Engineer: Which surface of the target does the binder cover? The target is a DUF1292 domain-containing protein from Clostridium, possibly one domain of it: MGDYKIIQIIPNTKEIYSEYISEENGDFTLPIVCFALVEYDDGSRKVIPMDIDVDGTVGPKGSDFIGITNYKIGKL

The starting binder is an antibody Fv: VH: EVQLVQSGAEVKKPGESLRISCKGSGYDFELSNMEWVRQMPGKGLEWMGDIFVLLLFTNYSPSFQGHVTISADKSISTAYLQWSSLKASDTAMYYCARPYYQPGTLGKYWGQGTLVTVSS VL: DIVMTQTPLSLPVTPGEPASISCKSSQSLYDSYRKKNLLTWYLQKPGQSPQLLIYWASRRASGVPDRFSGSGSGTDFTLKISRVEAEDVGVYYCQNEKGARHTFGQGTKLEIK

Predicted structure:
Amino acid sequence: MGDYKIIQIIPNTKEIYSEYISEENGDFTLPIVCFALVEYDDGSRKVIPMDIDVDGTVGPKGSDFIGITNYKIGKL
Amino acid sequence: EVQLVQSGAEVKKPGESLRISCKGSGYDFELSNMEWVRQMPGKGLEWMGDIFVLLLFTNYSPSFQGHVTISADKSISTAYLQWSSLKASDTAMYYCARPYYQPGTLGKYWGQGTLVTVSS
Amino acid sequence: DIVMTQTPLSLPVTPGEPASISCKSSQSLYDSYRKKNLLTWYLQKPGQSPQLLIYWASRRASGVPDRFSGSGSGTDFTLKISRVEAEDVGVYYCQNEKGARHTFGQGTKLEIK
Repeated sequence: MGDYKIIQIIPNTKEIYSEYISEENGDFTLPIVCFALVEYDDGSRKVIPMDIDVDGTVGPKGSDFIGITNYKIGKL
Repeated sequence: EVQLVQSGAEVKKPGESLRISCKGSGYDFELSNMEWVRQMPGKGLEWMGDIFVLLLFTNYSPSFQGHVTISADKSISTAYLQWSSLKASDTAMYYCARPYYQPGTLGKYWGQGTLVTVSS
Repeated sequence: DIVMTQTPLSLPVTPGEPASISCKSSQSLYDSYRKKNLLTWYLQKPGQSPQLLIYWASRRASGVPDRFSGSGSGTDFTLKISRVEAEDVGVYYCQNEKGARHTFGQGTKLEIK
């Protein structure tokens, strides 16, 4: 568990996406499947989106994440 | 373009309630966070807390937990900062701010500030 | 909470000379998921709202002159101005954006002497 631990999964019922902008891959989106309620060492809590990559891997937002959108952008 | 427009200056007495507002436009308000920041006269910036508008999930600095309430109304793209009972020490400038990343509208945006004066 | 400590608190500078502001955090600001240091720099000019200068420790925001640069990682960060201009006067703040609570440094007041 990196900087926090997941204490609850919150369902996503909306058609929403994580958006990424990188120098290598440009601007693209991944579908958000749920949210994670996380707790840091100081007891503070935050909600983070969990998306699914094209290979089916589900995880917290990765490098180059910039925000949540209601539109889709293909990786290529 | 992205704009955060705050409600006007307030002059209040100790013990009174107050709700100030921050209306966001030019971006998808529901899909973003909104932060509140206090600046006491002649002092630095203090993070008060934020709200993840999509889920209405709030966080507070320990200094403000239980003293203020952060909320939002998605239907009018407006975030709120509220006191049930003001104190003289609440005299300050209050800013709302949107995180520096939002698809289609990159950048950190700040409201113009709301001056709250609490005096007898 | 992560404590953010800026030095110096007051920075008088002759126009045309460089300036350097240090920001130290009580915990690492490196986010292993984003692979970024979540440290942001702002300038608050007299009578204005704060404005973004640098995000992710080293990335200049759009429209920010290239005389501003950010560096550092982990707990130690620096904002540099290669040649100070009159419009650079104001208070500079660093902000931690790691975790749920986004604390600010105390501010560094930059003045022309």

Analyst: It covers several strands and their neighbouring loops. The heavy chain lies over hydrophobic target residues, including Phe35, Val47, Ile66 and Ile68, while the light chain meets more polar ground around Tyr4, Ser44 and Asp64. Numbering is sequential along each chain, and residues not marked heavy or light are the target's. The structures, and every verdict on whether a mutation helps binding, are computed rather than measured.

Engineer: What does light H102Y do?

Analyst: It ranks better and becomes the template for the next round. In CDR-L3, histidine only grazes Lys46, whereas tyrosine hydrogen-bonds to it, probably thanks to its longer reach. Light Arg34 and light Lys36 also gain hydrogen bonds, to the Phe65 backbone and Ser63 respectively.

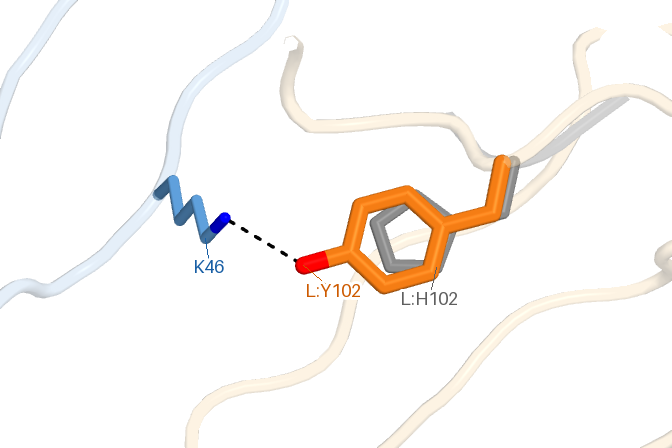
Light H102Y, with the old side chain gray, the new one orange and target Lys46 blue. In every panel, a dashed line is a polar contact in that particular model; the text follows the consensus of the predictions, so the two can differ.

Engineer: And heavy F52W + light R34H?

Analyst: That pair ranks far worse. Tryptophan in CDR-H2 keeps phenylalanine's partners, Phe35, Val47 and Ile68. Histidine in CDR-L1 loses arginine's packing against Lys61 and Phe65 and its bond to the Phe65 backbone. Either those losses or tryptophan's bulk could be responsible.

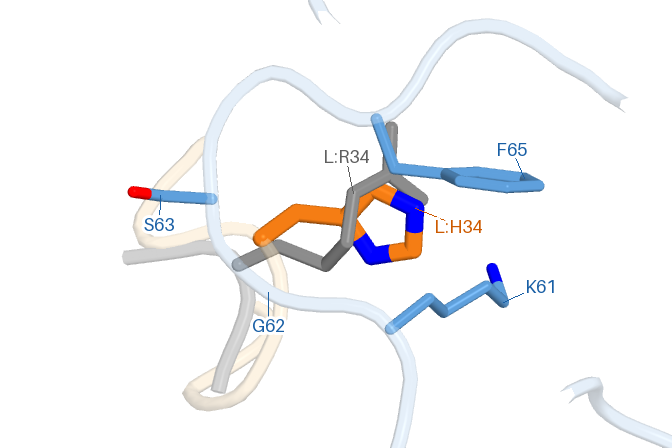
Light R34H with target Lys61, Gly62, Ser63 and Phe65.

Engineer: How about heavy F57I + light G99T?

Analyst: It is expected to hurt. Heavy Phe57 in CDR-H2 spans Leu37, Arg45, Lys46 and Val47, while the smaller isoleucine reaches only Val47. In CDR-L3, threonine meets Tyr40, but glycine's backbone hydrogen bond to Lys46 disappears. Both losses may matter.

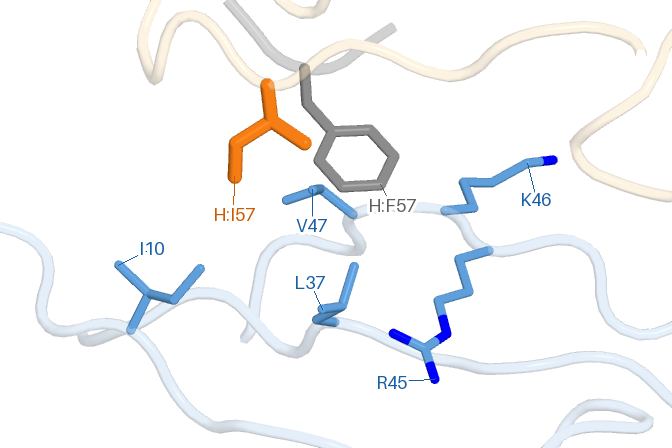
Heavy F57I with target Leu37, Arg45, Lys46 and Val47.

Engineer: What comes of heavy D28N?

Analyst: The ranking hardly moves, so the template stays. Aspartate in CDR-H1 hydrogen-bonds to Asn70, which asparagine merely brushes, suggesting that the bond contributes little.

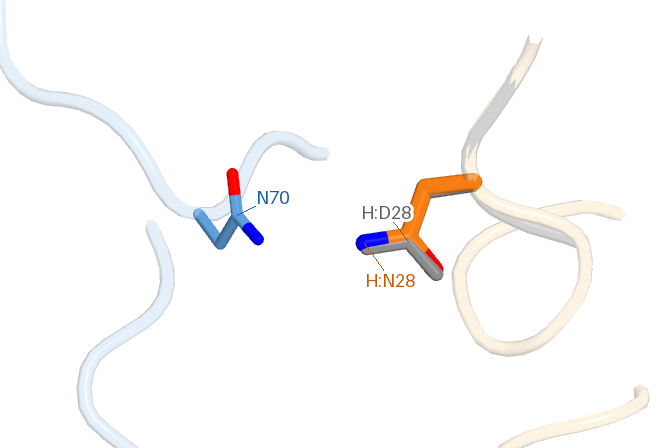
Heavy D28N with target Asn70.

Engineer: And heavy Y100W?

Analyst: It ranks about the same. This CDR-H3 tyrosine only skims Ile66, and tryptophan finds no lasting contact, so the larger ring seems to go unused.

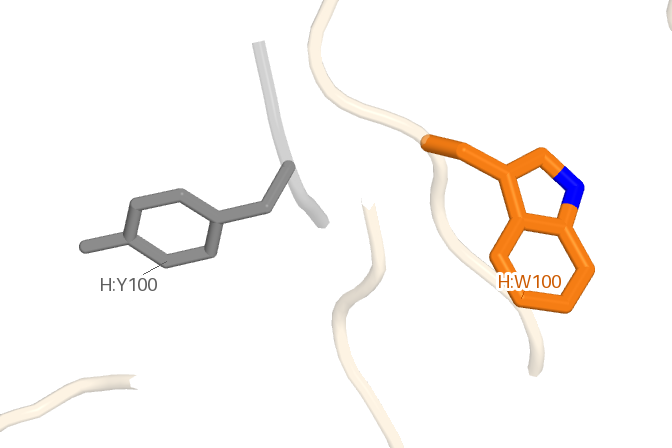
Heavy Y100W, with the old binder laid onto the new pose.

Engineer: What about light D31E + light Y33D?

Analyst: This ranks better and becomes the template. In CDR-L1, light Asp31 has no stable partner, but the longer glutamate forms a salt bridge with Lys61. Light Asp33 also bridges to Lys61 and hydrogen-bonds to Tyr4, while keeping tyrosine's packing against Tyr4 and Pro60 and its backbone bond to Ser63. Light Ser32 gains a backbone bond to Asp3, though the first round's bonds to Phe65 and Ser63 go. Flanking the lysine with acids plausibly explains the gain, but neither mutation is isolated.

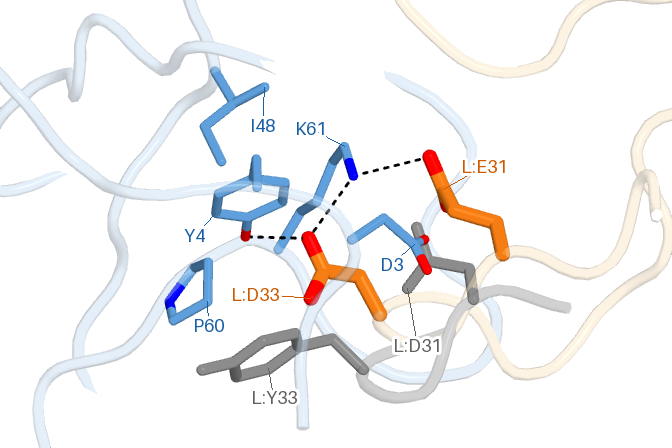
Light D31E + light Y33D with target Asp3, Tyr4, Pro60 and Lys61.

Engineer: How does heavy N33D fare?

Analyst: It comes out level and is not kept. Neither side chain at this CDR-H1 position holds onto the target, and a new bond from the heavy Gly104 backbone to Glu19 brings no evident benefit.

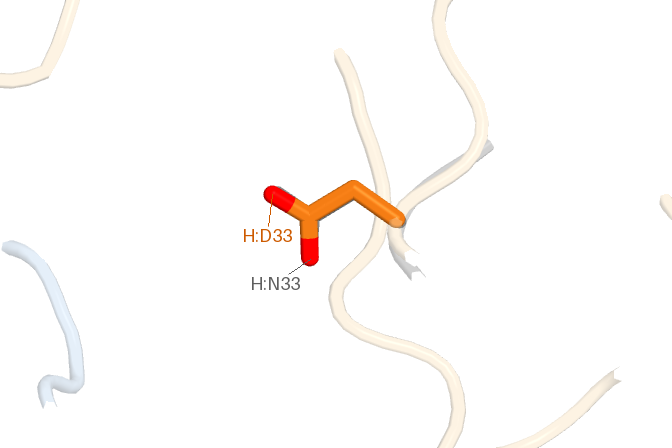
Heavy N33D, with no target residue close enough to draw.

Engineer: And light E31Q + light Y102K?

Analyst: Together they rank worse. Neutral glutamine gives up the salt bridge to Lys61, and light Asp33 loses its own too. In CDR-L3, lysine replaces tyrosine's hydrogen bond to Lys46 with a like charge nearby. Both mutations seem a poorer match for the target's lysines, though their shares are unknown.

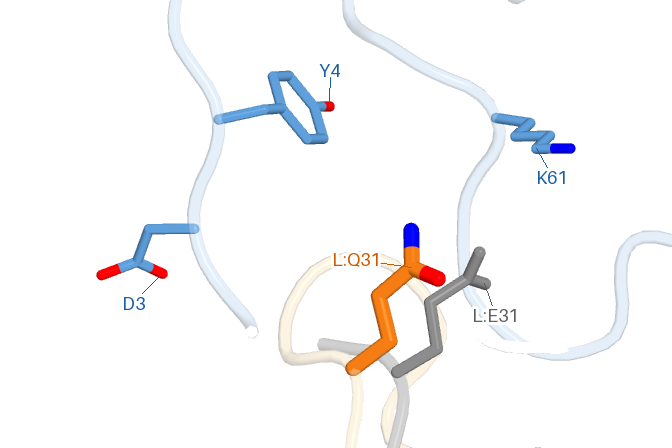
Light E31Q with target Asp3, Tyr4 and Lys61.

Engineer: What does light S32T change?

Analyst: Little, in the ranking. Threonine retains a hydroxyl in CDR-L1 and repeats serine's side-chain and backbone hydrogen bonds to Asp3.

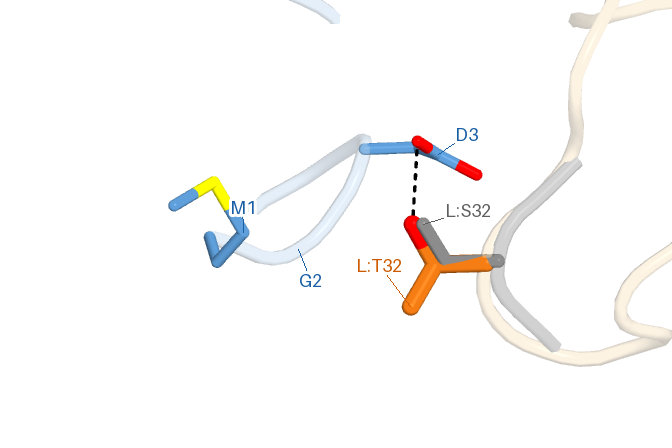
Light S32T with target Met1, Gly2 and Asp3.

Engineer: How about heavy P99L + heavy Y101R?

Analyst: The pair roughly ties with the template, which stays. In CDR-H3, leucine grazes Ile66, where proline has no regular contact. Arginine stays against Ile66, reaches Ile21 and forms salt bridges with Glu19 and Asp27, but loses tyrosine's Gly67 contact and its bond to the Ile66 backbone. Gains and losses may cancel, especially as charged groups must shed water to pair.

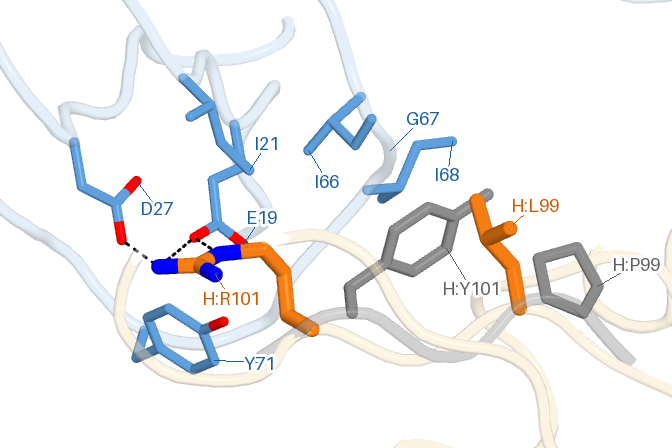
Heavy P99L + heavy Y101R with target Glu19, Ile21, Asp27 and Ile66.

Engineer: And heavy E30Q?

Analyst: No real change is expected. The CDR-H1 glutamate's salt bridge with Lys14 gives way to a glancing touch, so that charge pair appears dispensable.

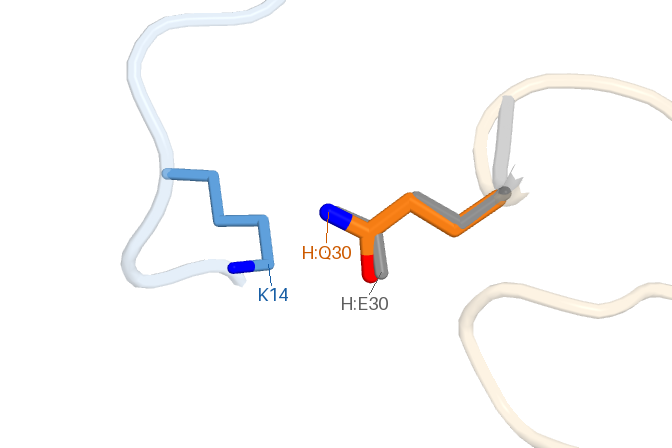
Heavy E30Q with target Lys14.

Engineer: What happens with heavy F52D + light R34S?

Analyst: The design ranks worse. Aspartate loses phenylalanine's hold on Phe35, Val47 and Ile68, a greasy patch ill suited to a charge. Serine removes a like charge near Lys61 but gives up the Phe65 contact, and light Asp33 loses its salt bridge. Either mutation could account for the drop.

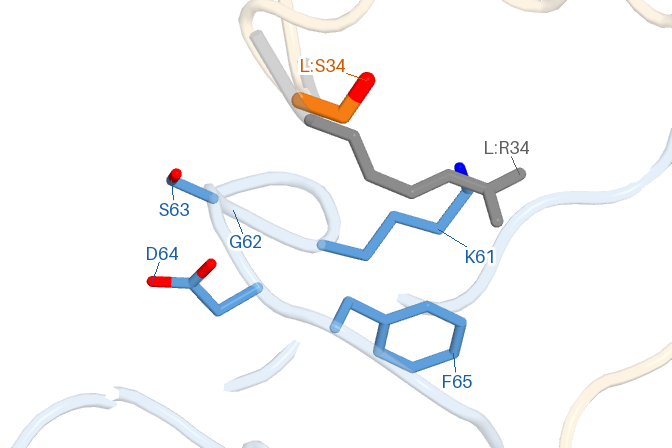
Light R34S with target Lys61 through Phe65.

Engineer: And heavy F52M?

Analyst: It ranks about level and is not carried forward. Methionine loses Ile68 but still lies against Phe35 and Val47, suggesting that a flexible hydrophobic side chain can stand in for the ring.

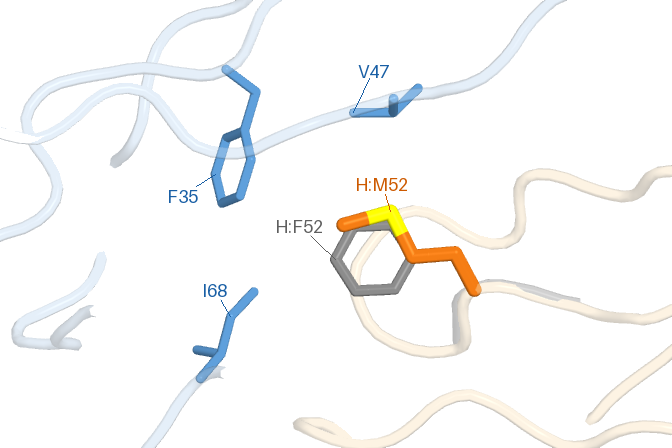
Heavy F52M with target Phe35, Val47 and Ile68.

Engineer: What about heavy L54I + light A100I?

Analyst: That is expected to hurt. In CDR-H2, isoleucine keeps leucine's contact with Phe35 but not Lys14. In CDR-L3, isoleucine adds Ser44 and Lys46 to alanine's Tyr40 contact. Meanwhile, heavy Phe52 loses Ile68 and light Glu31 loses its salt bridge, so the wider fit may be disturbed.

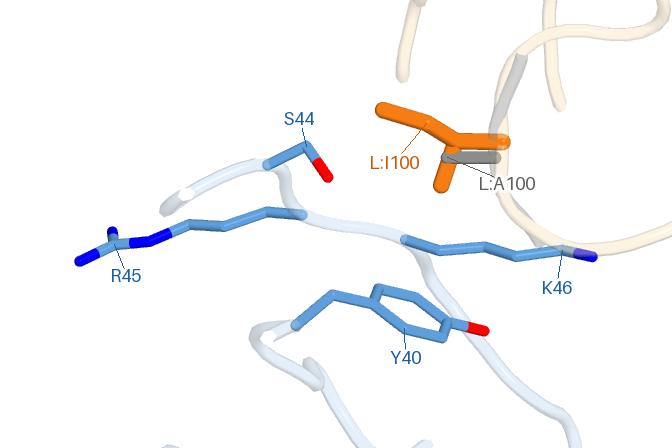
Light A100I with target Tyr40, Ser44, Arg45 and Lys46.

Engineer: And light A100I alone?

Analyst: It ranks far worse than the template. Isoleucine trades Tyr40 for Ser44 and Lys46, and light Ser32 loses its bonds to Asp3. In both rounds with this isoleucine, CDR-L1 contacts suffer, hinting that its bulk shifts the light chain. The contacts do not clearly explain why it costs more alone.

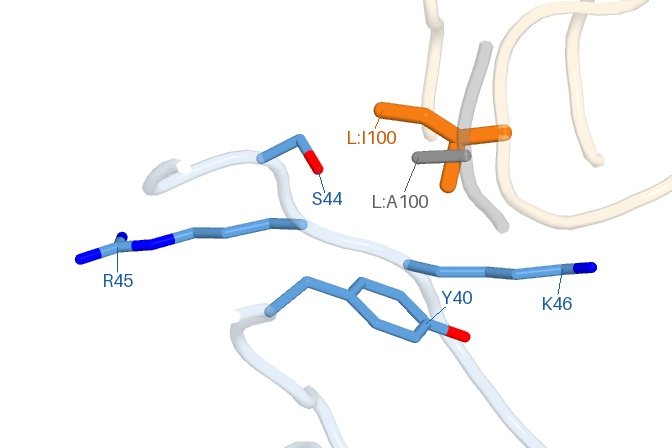
Light A100I as a single mutation, with target Tyr40, Ser44, Arg45 and Lys46.

Engineer: Which design is best overall?

Analyst: The one carrying light D31E + light Y33D + light H102Y: VH: EVQLVQSGAEVKKPGESLRISCKGSGYDFELSNMEWVRQMPGKGLEWMGDIFVLLLFTNYSPSFQGHVTISADKSISTAYLQWSSLKASDTAMYYCARPYYQPGTLGKYWGQGTLVTVSS VL: DIVMTQTPLSLPVTPGEPASISCKSSQSLYESDRKKNLLTWYLQKPGQSPQLLIYWASRRASGVPDRFSGSGSGTDFTLKISRVEAEDVGVYYCQNEKGARYTFGQGTKLEIK

It ranks far better than the start, and its interface is predicted with confidence.

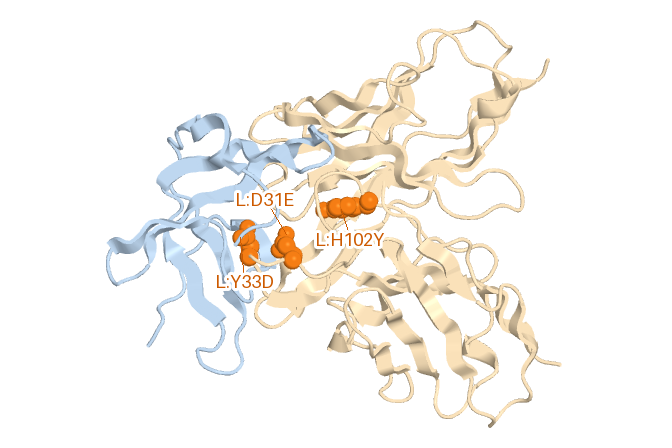
The final complex, with the target pale blue, the binder pale orange and the side chains that differ from the start as orange spheres.

Engineer: So what does this target want from a binder?

Analyst: The predictions favor hydrophobic cover from the heavy chain and polar partners from the light. Heavy Leu31, Phe52, Leu54, Leu55 and Phe57 cover the patch around target Phe35, Val47 and Ile68, with methionine tolerated at heavy 52, while heavy Tyr101 lies against Ile66. The gains come with acids at light 31 and 33 facing Lys61, and tyrosine at light 102 bonding to Lys46.

They also favor a small side chain at light 100, where isoleucine is the clearest thing to avoid. Paired mutations argue less firmly against tryptophan or aspartate at heavy 52, shrinking heavy Phe57, replacing light Arg34 or light Gly99, neutralizing light Glu31, and placing a positive charge beside Lys46. Salt bridges to Lys14, Glu19 or Asp27 appear to make little difference to predicted binding.